Student: What is the target, and where does the binder sit on it?

Tutor: It is a DUF1566 domain-containing protein from an unclassified Herbaspirillum. The binder, a nanobody, is modelled against a helix and neighbouring loops and strands that mix aromatic, polar and charged side chains. Every structure and every effect on binding described here comes from computation, not from measurement.

Student: Here is the target sequence: MILLDKMPVAIGHGERYAGLILGTGEHRSHHVILLPGEASRVSWQAAHQWSLERGGDLPTRRELALLLANRRECFQEGCYWSGEKFSIDSLYAWNQFFCTGTQYNDHVSNSMMARAIRRVAVDE

And here is the starting nanobody: QVQLQESGGGLVQPGGSLRLSCAASGFTISDYDMSWVRQAPGEGREWVSDISKIGGRTYYADSVKGRFTIARDNVKNTLYLLMDSLKSDDTAVYYCARWAKNEFGSYDVDYWGQGTQVTVSS

Computed backbone of the complex, before any changes:
């Protein structure tokens, strides 16, 4: 096993490398980079729009778990929106409580925090 | 080929009503979450209303709740926004938007309409 001594991707000012999400049959493996800034007291729709304005996206549930593991110091104690909607009712979206790591689904109108990420696909 | 075409905008006095339409082609509208989004001059986007593919459940921004109604007609493959009690603050370009999962599993808008102008002035 080779341990990386350097960042595996280029990191911009104020960005933080968060790690690698291993691909499934549905998507490729990709690196996750935490973008600077935070939205507070936002609905899911506002959080999504805010993340686009940062040049990124809302994290998936897997990416939120990775952020908890690797970049917890970058988050407040509270709930952060994911980009995933609840499969049974799309007026609900997933979030993660960064105190415990517990993931909940809540109505998209609830006010939560958000941070944005960008992704770099792993070649082949 | 996926297309969304809005219509029904225009000039209206405060307290007036309009019905916006978004004709969808290249897909079945009931298979997707759909939104109405507006953008006033010099402002960011405001997410006005959503309709869920599952069960047709609806959501409204507080700024329009009680005045606007989102609906869809699956036979005509068309999304509607019924706007009542219009105010000057409702002046904007109104877009319909289709949501889908992106390649990473997050939801994103994959198609936008061209927009229709709504102007509320006395």
């Amino acid at each position: 096993m080779i341990l990386l001594d350097k960042m595996p991707v280029a990191i911009g000012h104020g960005e933080r490398y968060a790690g690698l999400i291993l691909g499934t049959g549905e998507h490729r493996s990709h690196h996750v980079i935490l973008l600077p800034g935070e939205a507070s007291r936002v609905s899911w729709q506002a959080a999504h729009q805010w993340s686009l304005e940062r040049g990124g996206d809302l994290p998936t549930r897997r990416e939120l778990a990775l952020l908890l593991a690797n970049r917890r110091e970058c988050f407040q104690e509270g709930c952060y929106w994911s980009g995933e909607k609840f499969s049974i009712d799309s007026l609900y979206a997933w979030n993660q409580f960064f105190c415990t790591g517990t993931q909940y689904n809540d109505h998209v109108s609830n006010s939560m925090m958000a941070r944005a990420i960008r992704r770099v696909a792993v070649d082949e | 080929q996926v297309q969304l075409q809005e219509s029904g905008g225009g000039l209206v006095q405060p307290g007036g009503s309009l019905r916006l339409s978004c004709a969808a082609s290249g897909f079945t509208i009931s298979d997707y979450d759909m939104s109405w989004v507006r953008q006033a001059p010099g402002e960011g986007r405001e997410w006005v209303s959503d309709i869920s593919k599952i069960g047709g459940r609806t959501y409204y921004a507080d700024s329009v709740k009680g005045r606007f109604t989102i609906a869809r007609d699956n036979v005509k493959n068309t999304l509607y926004l019924l706007m009542d009690s219009l105010k000057s603050d409702d002046t904007a370009v109104y877009y319909c938007a289709r949501w889908a999962k992106n390649e990473f599993g997050s939801y994103d808008v994959d198609y936008w309409g061209q927009g229709t102008q709504v102007t509320v002035s006395s």

Numbering runs sequentially along each chain, not by an antibody scheme. What happens in the first step, with leucine in place of Tyr107 in the binder's CDR3?

Tutor: That is predicted to be damaging. Tyrosine rests against the target's Trp44 and Lys85, and its backbone hydrogen-bonds to that of target Gly83. With leucine, the nanobody cannot be placed reliably. Leucine may fit this spot poorly, but that does not establish that a ring is required. The parent sequence, meaning the best design so far, stays unchanged.

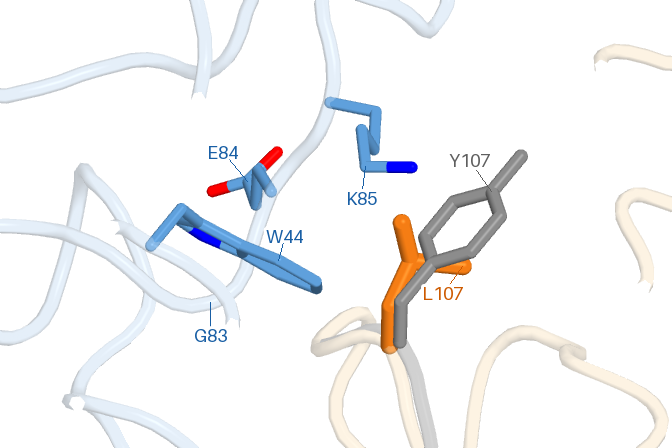
Leucine (orange) in place of binder Tyr107 (gray), with target Trp44, Gly83 and Lys85 in blue. The close-ups each come from a single predicted structure, whose polar contacts are dashed; the discussion ignores those that don't recur across predictions.

Student: And phenylalanine in place of Tyr107?

Tutor: This replacement is predicted to be tolerated, with no real change. Phenylalanine keeps the packing on target Trp44 and Lys85 and the backbone bond to Gly83, suggesting that the tyrosine hydroxyl adds little. The parent sequence keeps tyrosine.

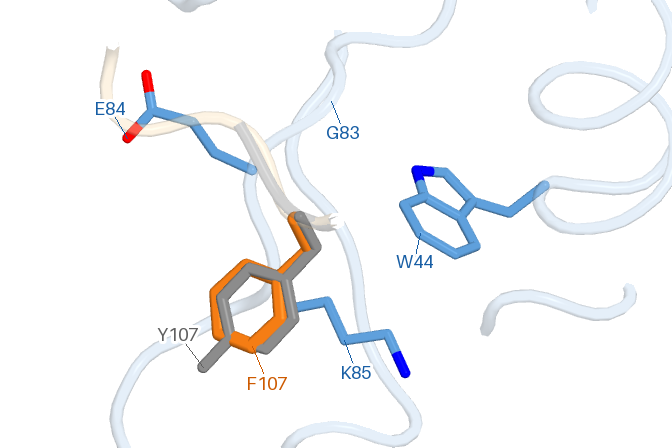
Phenylalanine in place of binder Tyr107, with target Trp44, Gly83 and Lys85.

Student: What about tryptophan in place of Tyr59, in CDR2?

Tutor: It is predicted to be advantageous. Tyrosine lies against target His107 and Ser109, whereas tryptophan meets target Gln45 on the helix and Val108 in a loop. The larger ring plausibly spans these surfaces better. Trp59 enters the parent sequence.

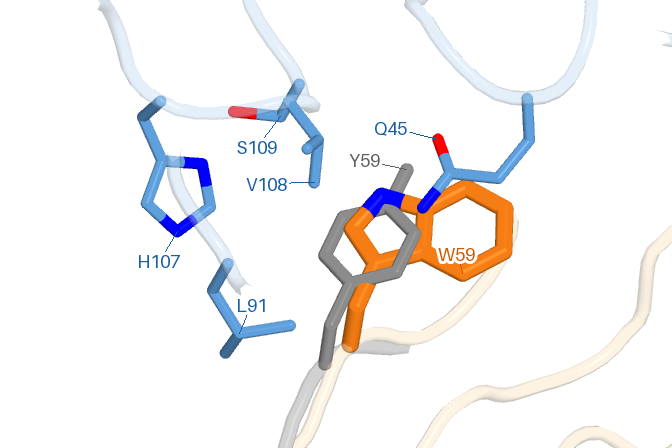
Tryptophan in place of binder Tyr59, with target Gln45, His107, Val108 and Ser109.

Student: Staying in CDR2, how does methionine in place of Ile54 fare?

Tutor: Methionine is predicted to be tolerated, leaving the design about level. Isoleucine touches target Ile88, while methionine finds no lasting partner, and binder Asp108 now lies near the like-charged target Asp57. The Ile88 contact seems to matter little, but without a gain, Ile54 stays.

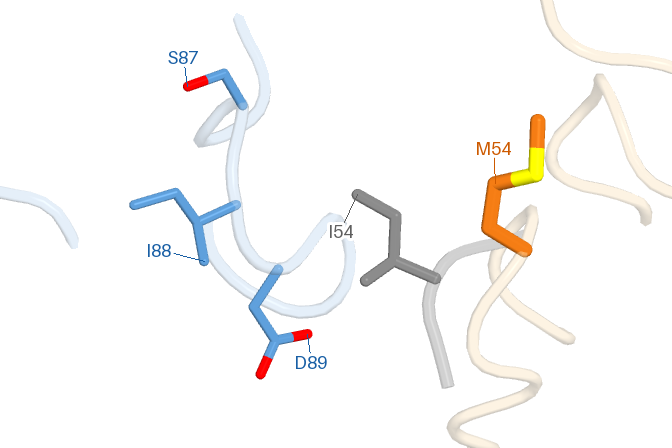
Methionine in place of binder Ile54, with target Ser87, Ile88 and Asp89.

Student: The next step puts glycine in place of Ser52 in CDR2 and serine in place of Asn102 in CDR3. What follows?

Tutor: Together they are predicted to be damaging, and neither is kept. Ser52 hydrogen-bonds to target Ser90 and Asn102 to target Asp57, but their smaller successors hold no stable contact. Binder Asp33 also loses its salt bridge to target Lys85, and binder Ile54 leaves target Ile88. Binder Ser106 trades the backbone of target Leu58 for target Asp57, which binder Asp108 also approaches. The cost cannot be assigned to either replacement alone.

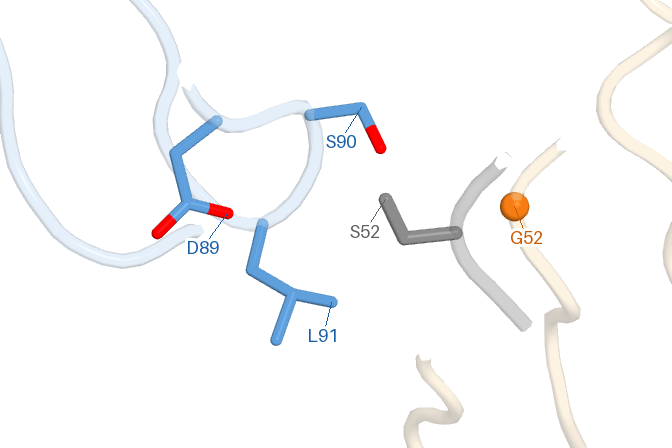
Glycine in place of binder Ser52, with target Asp89, Ser90 and Leu91.

Student: What does aspartate in place of Ser106 do in CDR3?

Tutor: It is predicted to be severely damaging. Serine hydrogen-bonds to the backbone of target Leu58 and nestles against Gly83, while the aspartate variant has no dependable bound arrangement. A likely reason is that this snug spot, near the acidic target Asp57, suits neither extra bulk nor negative charge. Ser106 stays.

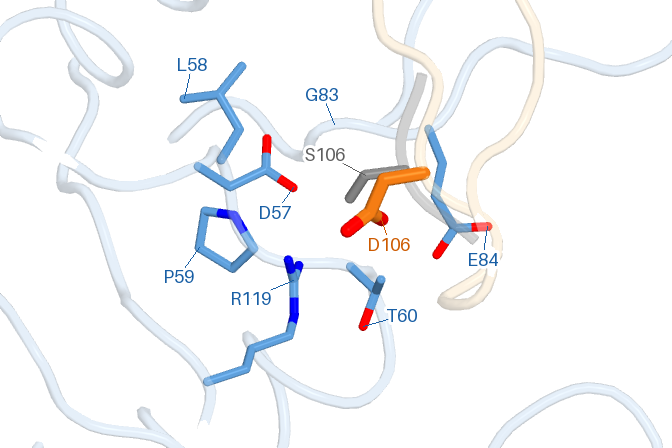
Aspartate in place of binder Ser106, laid onto the earlier design's pose, with target Asp57, Leu58, Gly83 and Arg119.

Student: How about lysine in place of Arg57 in CDR2, with valine in place of Tyr107?

Tutor: This pair is predicted to be advantageous, and both join the parent sequence. Lysine preserves arginine's salt bridge to target Asp89 and its packing against Asp89 and Leu91. Valine preserves tyrosine's contacts with target Trp44, Lys85 and Gly83, so no ring is needed for them. Meanwhile, binder Asp33 loses its salt bridge to target Lys85, and binder Asp108 nears target Asp57. These contacts do not explain the gain.

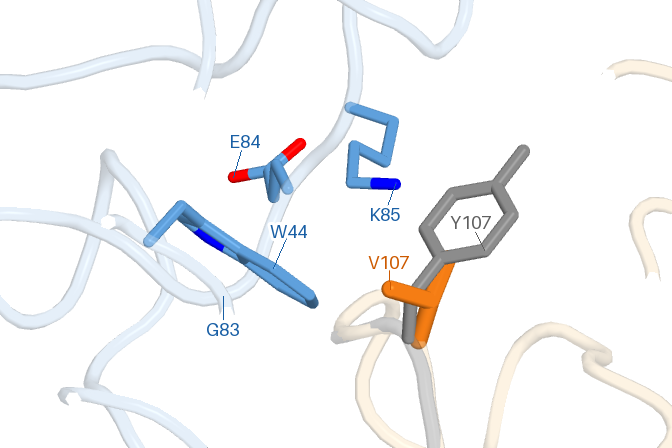
Valine in place of binder Tyr107, with target Trp44, Gly83 and Lys85.

Student: And glutamate in place of Phe104, in CDR3?

Tutor: That replacement is predicted to be highly damaging. The phenyl ring lies against target His30 and Arg119, whose flat side chains make good partners for an aromatic group. Glutamate could in principle pair with arginine, yet no credible complex emerges, which suggests that charge cannot substitute for this packing. Phe104 is retained.

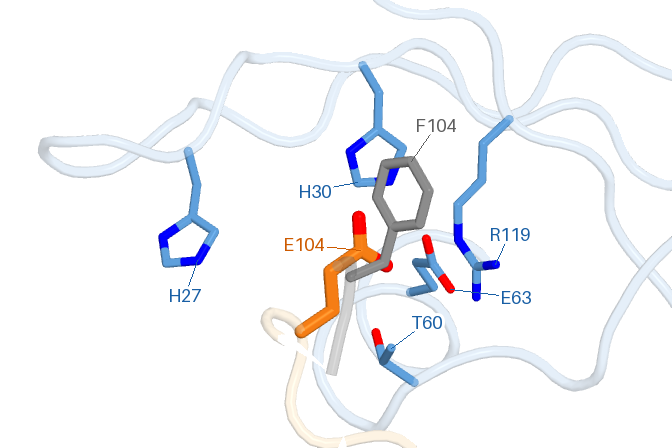
Glutamate in place of binder Phe104, with target His30, Glu63 and Arg119.

Student: What if the binder has tyrosine in place of Ser106 and tyrosine in place of Val107?

Tutor: The combination is predicted to be severely damaging and is dropped. In the parent sequence, Ser106 meets target Leu58 and Gly83, and Val107 meets target Trp44, Gly83 and Lys85. The variant's placement is too uncertain to assign contacts. Since earlier designs accommodate Tyr107, crowding at position 106 is the likelier cause, though that replacement is not tested alone.

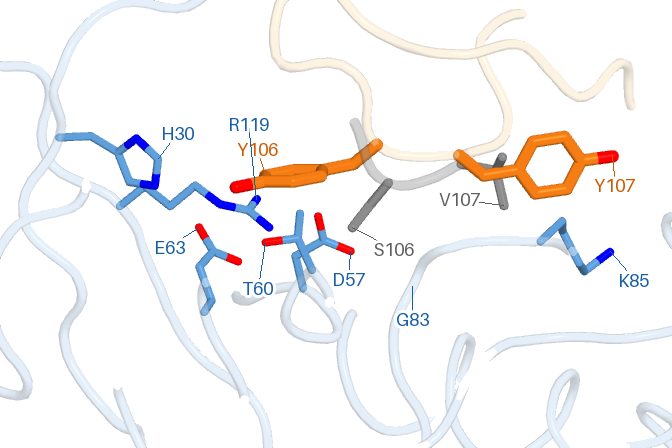
Tyrosines in place of binder Ser106 and Val107, laid onto the earlier design's pose, with target Asp57, Gly83, Lys85 and Arg119.

Student: What comes of aspartate in place of Val107 and tyrosine in place of its neighbour Asp108?

Tutor: They are predicted to be advantageous, and both are carried forward. Asp107 keeps valine's contacts and adds a hydrogen bond to the backbone of target Lys85. Tyr108 only grazes target His48, giving up aspartate's hydrogen bond there, but it removes a negative charge near target Asp57. Elsewhere, binder Asp33 regains its salt bridge, binder Trp47 and Trp59 reach target His48 and Leu91 respectively, and binder Ser106 loses its bond to target Leu58. The added backbone bond and reduced repulsion may both help, but their shares cannot be separated.

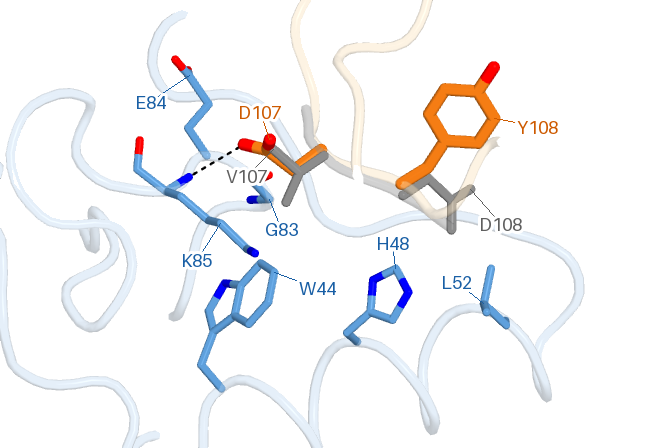
Aspartate and tyrosine in place of binder Val107 and Asp108, with target Trp44, His48, Gly83 and Lys85.

Student: In CDR1, what about leucine in place of Asp33?

Tutor: Leucine is predicted to be very damaging. Aspartate forms a salt bridge with target Lys85 and a hydrogen bond with Ser90. A hydrocarbon side chain can supply neither, which may be why the variant has no trustworthy position on the target. Asp33 stays.

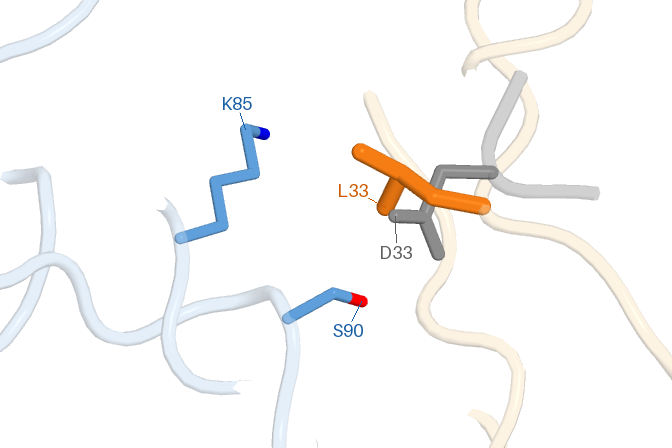
Leucine in place of binder Asp33, with target Lys85 and Ser90.

Student: And glutamine in place of the binder's Asn102?

Tutor: This step is predicted to be severely damaging, so asparagine remains. Asn102 hydrogen-bonds to target Asp57, whereas glutamine yields no reliable complex. It offers the same amide on a chain one carbon longer, so the site appears sensitive to reach and geometry.

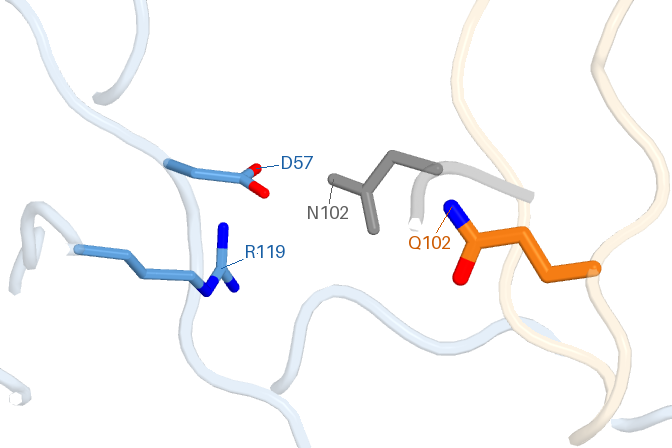
Glutamine in place of binder Asn102, laid onto the earlier design's pose, with target Asp57 and Arg119.

Student: What happens with glutamate in place of Asp50 in CDR2, plus leucine in place of Asn102?

Tutor: The pair is predicted to be highly damaging and is discarded. Position 50 exchanges a hydrogen bond to target Gln45 for a salt bridge to target Lys85, while Leu102 loses the hold on target Asp57. Binder Ser106 also leaves Asp57, returning to the backbone of target Leu58, and binder Phe104 comes away from target His30 and Arg119. A new salt bridge between binder Lys101 and target Glu84 apparently cannot make up for this disturbance of CDR3.

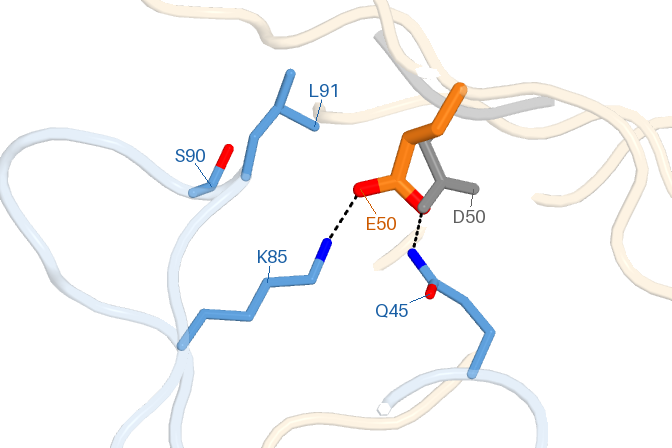
Glutamate in place of binder Asp50, with target Gln45, Lys85, Ser90 and Leu91.

Student: How does the binder do with histidine in place of Lys57 and glutamine in place of Phe104?

Tutor: These are predicted to be severely damaging, and neither is adopted. No convincing bound structure results. Histidine, shorter and mostly neutral, is unlikely to reproduce lysine's salt bridge to target Asp89, and glutamine lacks the ring that meets target His30 and Arg119. Either loss could be responsible.

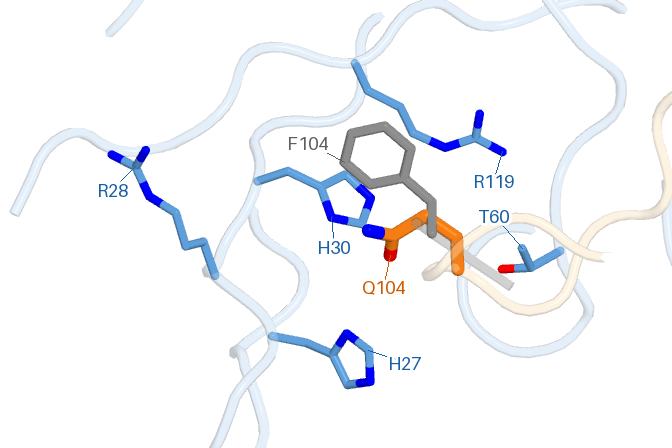
Glutamine in place of binder Phe104, with target Arg28, His30 and Arg119.

Student: What about aspartate in place of Trp99 and tyrosine in place of Phe104, both in CDR3?

Tutor: This combination is predicted to be very damaging, leaving the parent sequence as it is. Trp99 covers target Trp44, His48 and Lys85, and Phe104 lies on target His30 and Arg119, but the variant's contacts are uncertain. Exchanging a broad ring for a small acid is the more drastic change, although tyrosine's added hydroxyl cannot be cleared of blame.

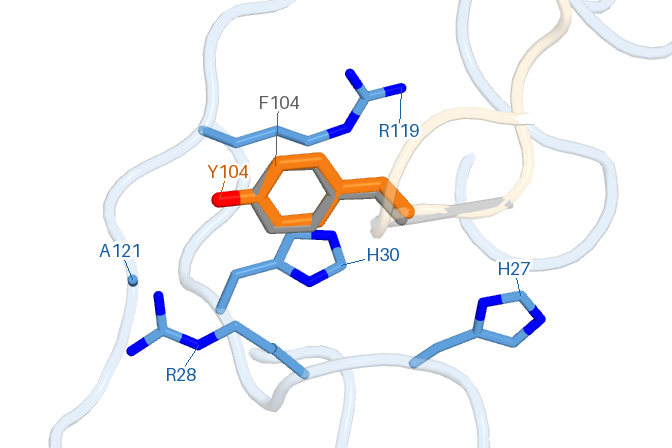
Tyrosine in place of binder Phe104, with target Arg28, His30 and Arg119.

Student: And glutamate in place of the binder's Asp50, by itself?

Tutor: Alone, it is predicted to be tolerated, with essentially no change, so Asp50 stays. The hydrogen bond to target Gln45 again gives way to a salt bridge with target Lys85, and binder Ser52 picks up a hydrogen bond to target Ser90. This points to Leu102 as the source of the damage in the earlier pairing.

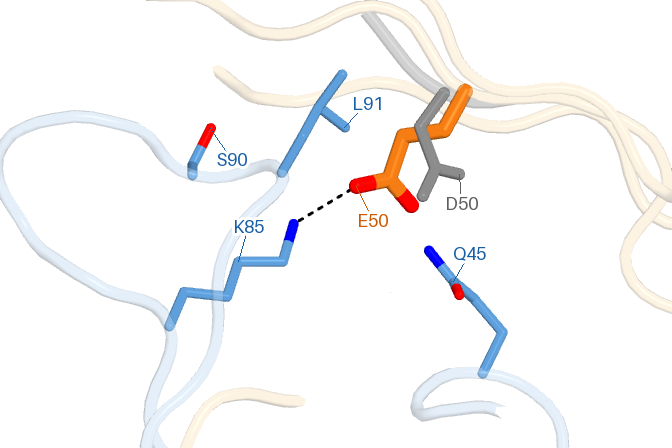
Glutamate in place of binder Asp50, with target Gln45, Lys85 and Ser90.

Student: What about tyrosine in place of Trp99, with alanine in place of Phe104?

Tutor: Together they are predicted to be severely damaging and are not kept. The nanobody no longer settles into a dependable position. Tyrosine offers less surface to target Trp44, His48 and Lys85, and alanine offers very little to target His30 and Arg119. Lost packing is a reasonable explanation, though neither replacement is isolated.

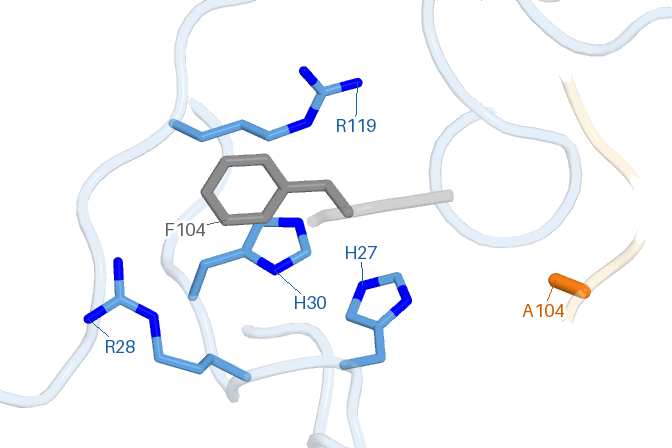
Alanine in place of binder Phe104, laid onto the earlier design's pose, with target His27, Arg28, His30 and Arg119.

Student: Which design comes out best overall?

Tutor: The nanobody carrying Lys57, Trp59, Asp107 and Tyr108. Its predicted binding is far better than that of the starting design, and its interface is modelled with confidence.

Its sequence is: QVQLQESGGGLVQPGGSLRLSCAASGFTISDYDMSWVRQAPGEGREWVSDISKIGGKTWYADSVKGRFTIARDNVKNTLYLLMDSLKSDDTAVYYCARWAKNEFGSDYVDYWGQGTQVTVSS

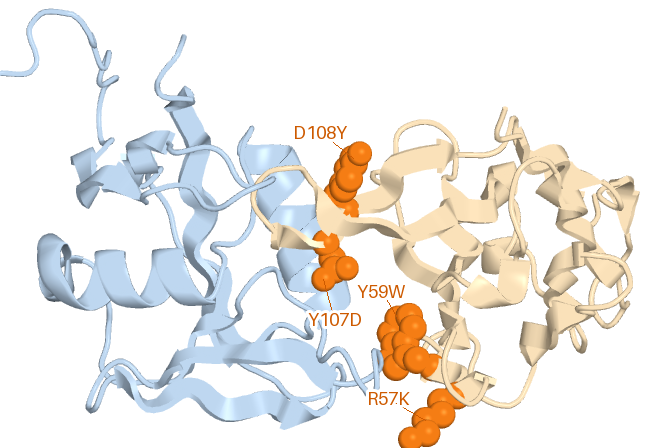
The whole final complex, with the target pale blue, the binder pale orange and the side chains that differ from the start as orange spheres.

Student: So what does this target want from a binder?

Tutor: The predictions favor broad aromatic side chains: binder Trp99 against target Trp44, His48 and Lys85, binder Phe104 against target His30 and Arg119, and binder Trp59 against target Gln45, Leu91 and Val108. The case for Trp99 is less direct, since it changes only alongside Phe104. The binder's framework Arg45 and Trp47 add contacts along the helix.

They also favor matched polar groups, with binder Asp33 facing target Lys85, a positive side chain at binder position 57 facing target Asp89, and the compact binder Asn102 and Ser106 bonding to target Asp57. Binder position 107 keeps its backbone bond to target Gly83 with quite different side chains, though leucine fares poorly, and the best design pairs aspartate there with an uncharged residue at 108. Binder positions 50 and 54 allow conservative replacements. The changes to avoid, by these predictions, are removing the ring at 104, putting a hydrophobic residue at 33, lengthening or removing the amide at 102, and adding bulk or negative charge at 106.